# A nanobody against archaeal ribosomal protein uL13

The nanobody covers a patch of helices and adjoining loops on uL13, a protein of the archaeal large ribosomal subunit. Nonpolar side chains and glycines lie there among lysines and arginines.

Target sequence: MEKIYVDADMAIVGRLGTFVAKQLLRGSEVVVINSEKAIISGNSKMVVDNIRTLRQKGGSSQKGPKFPKLTDRLLKRMIRGMLPWDRAKGRDAFKRLRCFEGNPLTEEEQKKVKKLEMKVPAKYTTLKKVIELI

Starting nanobody: QVQLQESGGGLVQPGGSLTLSCAASGYTFGGGPMGWFRQAPGKENEGVAAIATVFGITTYADSVKGRFTISRDNAKDTVYLRMNSLKPEDTAIYYCASNMFLDLDPEDAAYWGQGTQVTVSS

This is the structural model for those sequences.
Amino acid sequence: MEKIYVDADMAIVGRLGTFVAKQLLRGSEVVVINSEKAIISGNSKMVVDNIRTLRQKGGSSQKGPKFPKLTDRLLKRMIRGMLPWDRAKGRDAFKRLRCFEGNPLTEEEQKKVKKLEMKVPAKYTTLKKVIELI
Amino acid sequence: QVQLQESGGGLVQPGGSLTLSCAASGYTFGGGPMGWFRQAPGKENEGVAAIATVFGITTYADSVKGRFTISRDNAKDTVYLRMNSLKPEDTAIYYCASNMFLDLDPEDAAYWGQGTQVTVSS
Repeated sequence: MEKIYVDADMAIVGRLGTFVAKQLLRGSEVVVINSEKAIISGNSKMVVDNIRTLRQKGGSSQKGPKFPKLTDRLLKRMIRGMLPWDRAKGRDAFKRLRCFEGNPLTEEEQKKVKKLEMKVPAKYTTLKKVIELI
Repeated sequence: QVQLQESGGGLVQPGGSLTLSCAASGYTFGGGPMGWFRQAPGKENEGVAAIATVFGITTYADSVKGRFTISRDNAKDTVYLRMNSLKPEDTAIYYCASNMFLDLDPEDAAYWGQGTQVTVSS
């Protein structure tokens, strides 16, 4: 089982989450750092409003976990939404995911960190900002 | 066992609009992203749009950004593709897919609908 370290700083959540989900499904353990610095395209009002709107459409307002207060938990839940959670393979993959705020890694682990190359959008909102405004 | 049924295709003039629907059965909130692909005659299968189950994170192909909107009704297990400003190059069979990824790779989707034809012509 390979262990993969990924830096979420300025990483677009959709693209980051796809990479992480695919590595998890291949059997890898994945550690994500700097979760607070992951980004969603768009200005903060638009991003927050969209998240609020989609949270309201569930049909069962009292069931399920409340909105995460920490960015690592928020990112982890977003990645859960990119896994086939209705199958054991997806649930087992999710158990191999750990997200952190900031960088808790040792010097040796830091040498293994991958930074995904992606074009930064002109307008973006960090997960830190989402938590502050939501 | 996920089953997907598309509807809403048809013939439309350039500049027109259509909304496609995909009703899923056997799918749960934990099934992973759902989305739309299309295949024009003589072309390879192309990702159009996808939406994640948690917080509705979306992705779109560059060719449709600003014109198409994907949305999801979790209570009905239904995904919609609202297509505005349609062009002749949007003519294709549109397929709903589930248990897919937001990078729009058709090889990674687990379940597919039978397709609905969209034709955009003068």

All structures and binding effects described here are computed, and none has been measured. Residues are numbered sequentially along each chain, without an antibody numbering scheme. Each step modifies the parent sequence, meaning the best design so far.

## CDR3 and CDR1 against the helices

For L102→Y in CDR3, the predicted verdict is detrimental. The parent's leucine rests against target G14 and M82, whereas the variant cannot be placed reliably on the target. A glycine lets a side chain come close to its helix, and a longer ring with a polar tip may not fit that space.

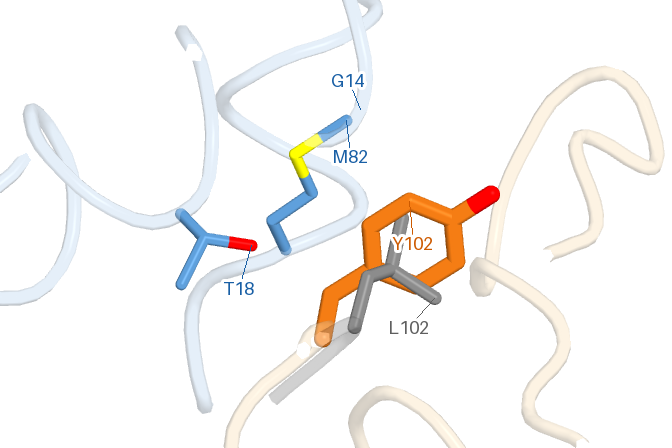
L102→Y overlaid on the parent's pose, with the old side chain gray, the new one orange, and target G14, T18 and M82 blue. In every panel, a dashed line is a polar contact in that particular model; the text follows the consensus of the predictions, so the two can differ.

With P33→S + D103→W, the nanobody is expected to bind far more loosely. In the parent, P33 of CDR1 touches target M82, while D103 of CDR3 lies against target T18 and forms a salt bridge with K22. The variant has no dependable pose. Losing either the nonpolar contact or the charge pair could hurt, and this step cannot separate them.

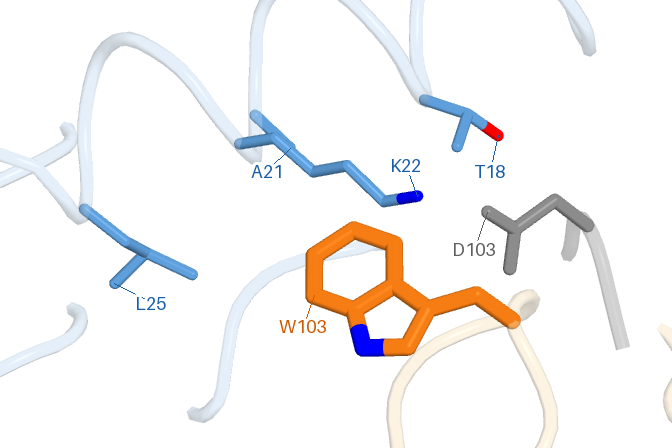
D103→W beside target T18, A21, K22 and L25.

G31→N + F101→E greatly destabilizes the modelled complex. Binder G31 only grazes target L83, P84 and D86, but F101 spreads its ring across target T18, A21, K22 and L25. No clear binding mode emerges for the variant. Glutamate is probably a poor cover for that helical face, even with a lysine nearby, although the new asparagine may share the blame.

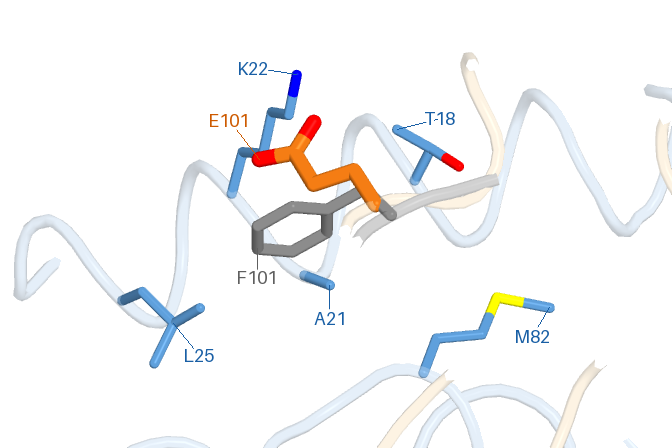
F101→E overlaid on the parent's pose, with target T18, A21, K22, L25 and M82.

Built from the same parent sequence, G32→V is predicted to be a much weaker binder. This CDR1 glycine just brushes target G81 and L83, and with valine the pose becomes uncertain. I suspect that a branched side chain lacks room here, or that the loop needs glycine's backbone freedom.

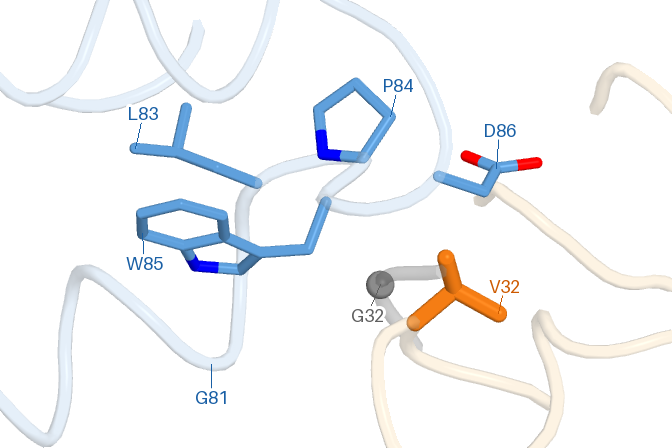
G32→V near target G81, L83, P84, W85 and D86.

## The target's stretch from R77 to R87

Next comes G30→S + A110→E, whose computed binding is stronger than the parent's. In CDR1, serine keeps only a light touch on target W85 and D86, where glycine made backbone hydrogen bonds. In CDR3, alanine had no lasting partner, while glutamate forms a salt bridge with target R87. Binder I57 also picks up target M82. The charge pair is the likeliest source of the gain, though it is not isolated here. Both substitutions are carried forward.

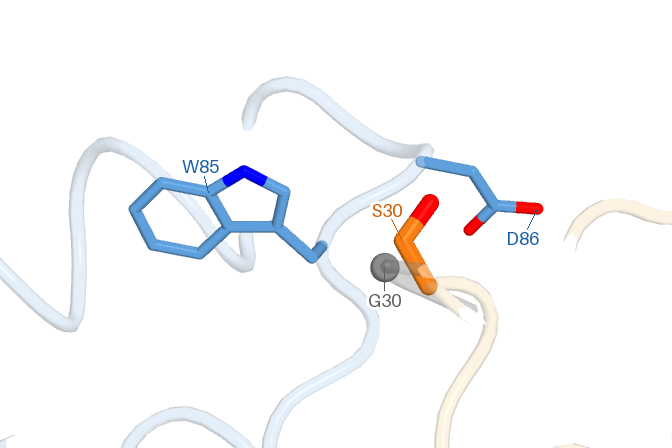
G30→S beside target W85 and D86.

The prediction for V54→I in CDR2 is favorable, and isoleucine is kept. Valine lay against target R77 and G81, and isoleucine reaches R80 as well. Its extra carbon plausibly makes use of the nonpolar stem of that arginine. Elsewhere, binder L102 gains a backbone hydrogen bond to target T18.

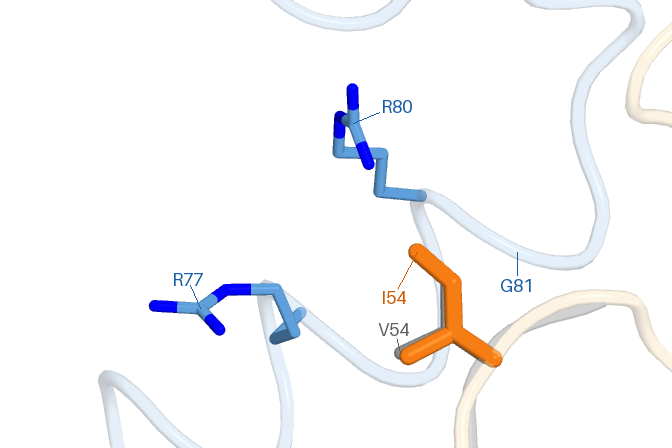
V54→I against target R77, R80 and G81.

Once E110→F is introduced, the nanobody is predicted to bind much more loosely, so glutamate stays. The ring still leans on target R87, but the salt bridge is gone, as are backbone hydrogen bonds from binder T53 to target G81 and binder L102 to target T18. Packing against this arginine appears to be no replacement for pairing with its charge.

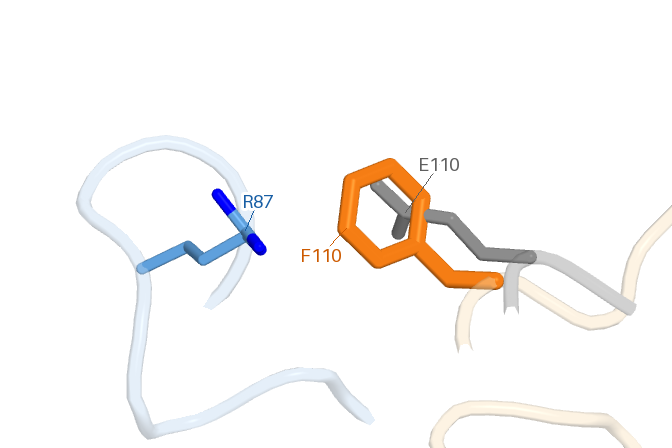
E110→F next to target R87.

## CDR3 from target K22 to D86

D105→R stabilizes the computed complex and joins the parent sequence. The aspartate had no consistent contact, and the arginine sits near target K22, where like charges should repel. Binder I57 gains a contact with target V13, but the contacts do not really explain the improvement.

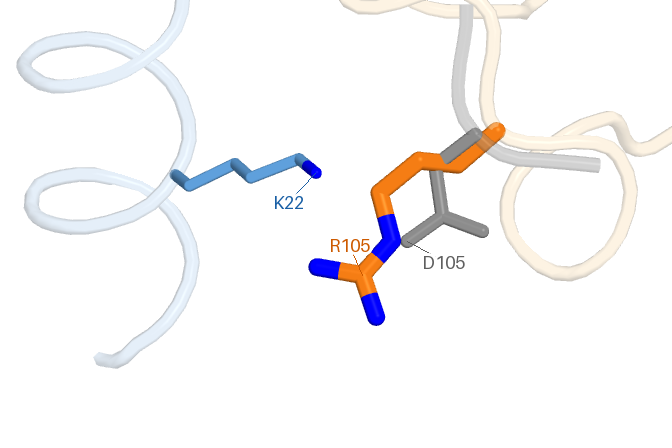
D105→R near target K22.

Made from this new parent, N99→G + R105→D is the weaker binder in the prediction. Glycine removes the hydrogen bond from binder N99 to target D86, and the restored aspartate again finds no partner. Undoing the previous gain could be enough to account for the loss.

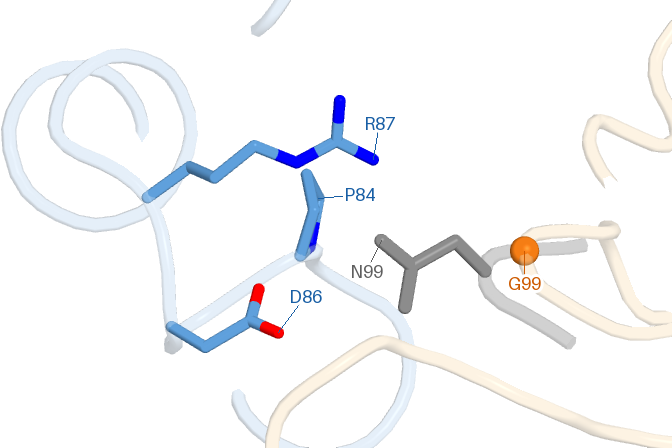
N99→G, from the paired substitution, with target P84, D86 and R87.

Here N99→G is assessed alone, and its predicted binding is on par with the parent's. The hydrogen bond to target D86 disappears again, so it seems to contribute little, perhaps because water serves as well. That points to R105→D as the cost in the preceding step. The parent retains N99.

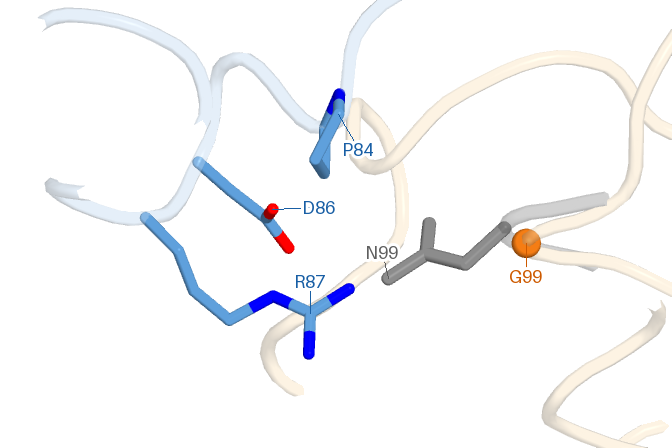
N99→G alone, with target P84, D86 and R87.

For L102→V, the computed verdict is strongly detrimental. Valine still touches target G14 but no longer reaches M82, and a new contact between binder F101 and target A21 does not make up the difference. With tyrosine also disfavored, the site appears to need leucine's particular length and shape.

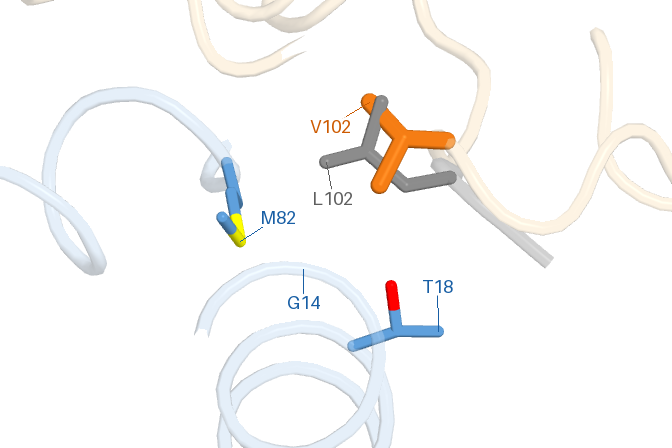
L102→V with target G14, T18 and M82.

## CDR2 around target G81, and the neighboring loop

With I54→K in place, the nanobody is expected to hold the target more loosely. Lysine gives up isoleucine's contacts with target R77, R80 and G81 and merely skims N50. Binder F55 gains target L54, while binder I57 loses target V13. The two arginines probably repel a positive side chain where they accept a nonpolar one.

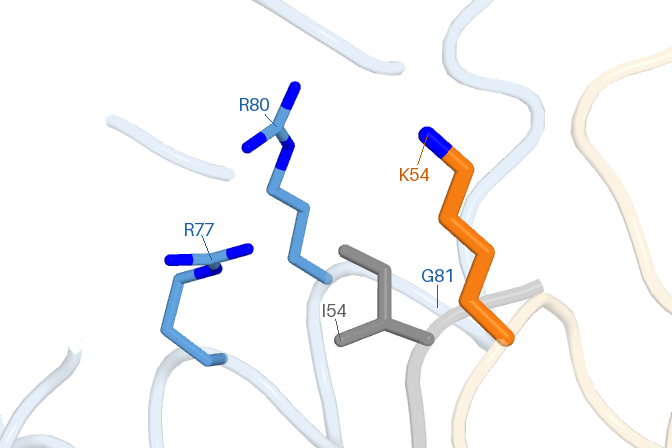
I54→K with target R77, R80 and G81.

The modelled outcome of T53→S + Y111→W is a more stable complex, and both are kept. Serine preserves threonine's hydrogen bonds to the backbone of target G81. In CDR3, Y111 began with a hydrogen bond to target R87 but has no persistent contact in this parent, and tryptophan only grazes that arginine. Binder N99 now also rests on target P84. These small shifts do not reveal which substitution helps.

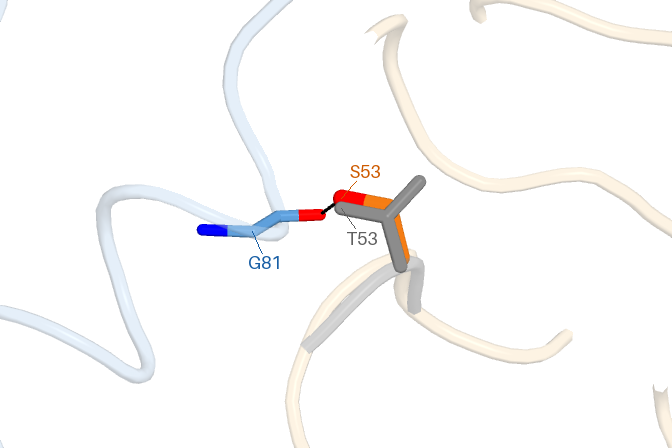
T53→S beside target G81.

Derived from that parent sequence, S53→R + G56→A is predicted to bind neither more strongly nor more weakly. Arginine lies against target G81 and keeps the bond between the backbones, but loses serine's side-chain hydrogen bond and brings a positive charge near target R80. Alanine settles against target L54, where glycine only brushed N50 and L54. A loss and a gain may cancel, or both may be negligible. Neither is adopted.

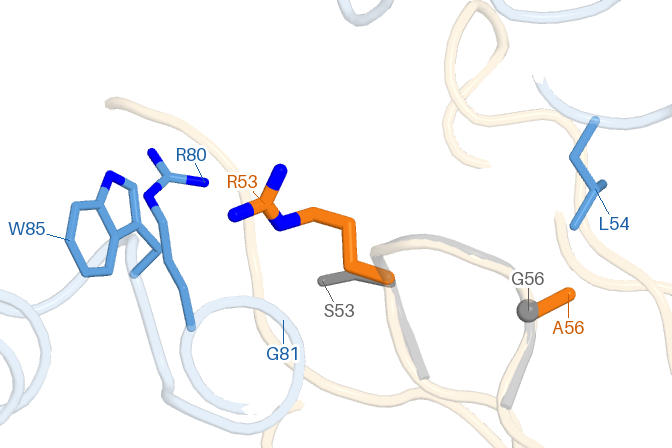
S53→R + G56→A with target L54, R80, G81 and W85.

In the case of S53→P + F55→Y, computed binding is weaker than the parent's. Proline, lacking both an amide hydrogen and a hydroxyl, touches target G81 without hydrogen bonding to it. Tyrosine keeps phenylalanine's contacts with target I51, F67, L74, R77 and M78 and adds a hydrogen bond to R77. Binder I57 gains target I40, while binder Y27 and N99 lose their packing against target D86 and P84, respectively. I suspect the proline, but a hydroxyl in a mostly nonpolar pocket could also be costly.

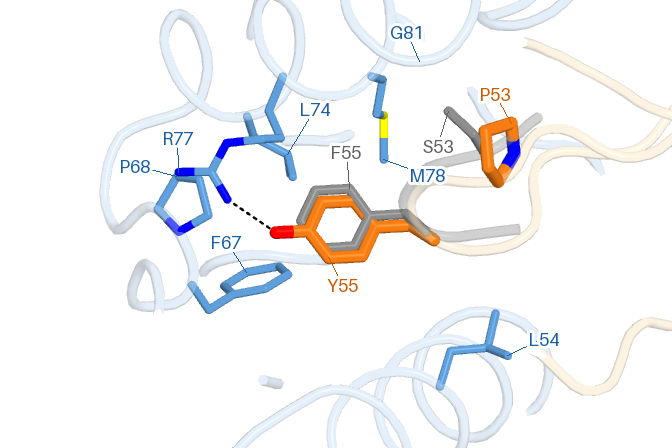
S53→P + F55→Y with target L54, F67, P68, L74, R77, M78 and G81.

The prediction for S30→Y + E110→A is sharply unfavorable. Tyrosine only skims target W85, where serine brushed both W85 and D86, and alanine gives up the salt bridge to target R87. Binder I57 again gains target I40, and binder N99 loses target P84. The missing charge pair would agree with the E110→F result, though tyrosine's bulk may contribute.

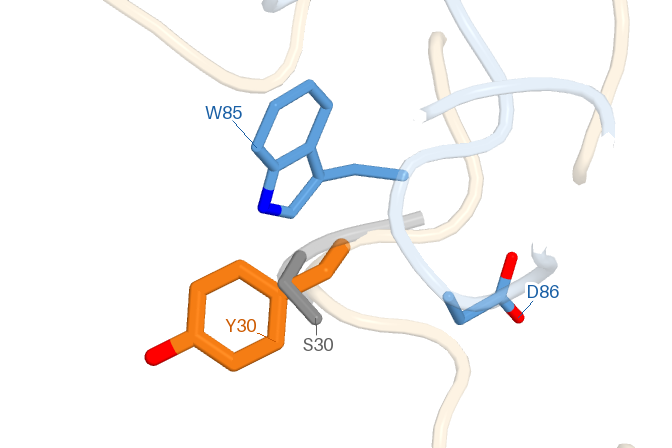
S30→Y beside target W85 and D86.

## The interface as a whole

The best design carries G30→S + T53→S + V54→I + D105→R + A110→E + Y111→W. It is predicted to bind far better than the starting nanobody, and its interface is modelled with confidence.

Final nanobody: QVQLQESGGGLVQPGGSLTLSCAASGYTFSGGPMGWFRQAPGKENEGVAAIASIFGITTYADSVKGRFTISRDNAKDTVYLRMNSLKPEDTAIYYCASNMFLDLRPEDAEWWGQGTQVTVSS

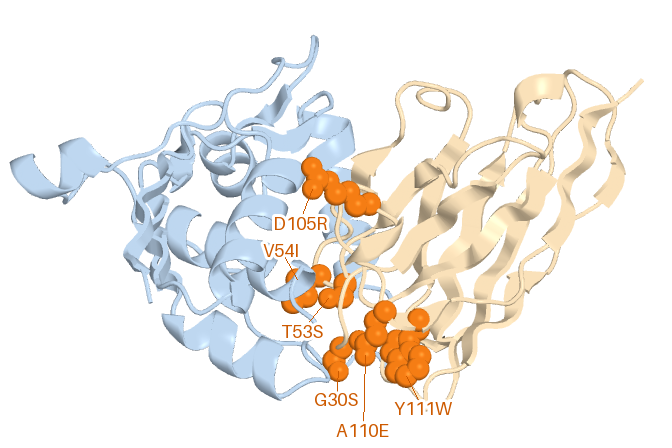
The final complex, with the target pale blue, the binder pale orange, and side chains that differ from the start as orange spheres.

The predictions favor a binder with closely fitted nonpolar side chains on the target's helices. In CDR2, that means isoleucine at 54 against target R77, R80 and G81, with F55 in the pocket around target L74 and M78. In CDR3, it means leucine at 102 reaching target M82, and probably an aromatic ring at 101 over target A21, K22 and L25. Binder P33 and I57 complete the cover of M82.

Around that core, the predictions favor glutamate at 110 facing target R87, and the best design keeps acidic D103 and D108 paired with target K22. Arginine is preferred to aspartate at 105, for reasons the contacts leave unclear. Position 53 seems to tolerate different side chains provided its backbone still bonds to target G81, while the side chain of N99 looks dispensable.

The changes to avoid, on these predictions, are valine in place of G32, lysine at 54, tyrosine or valine at 102, loss of the acid at 110, and probably proline at 53.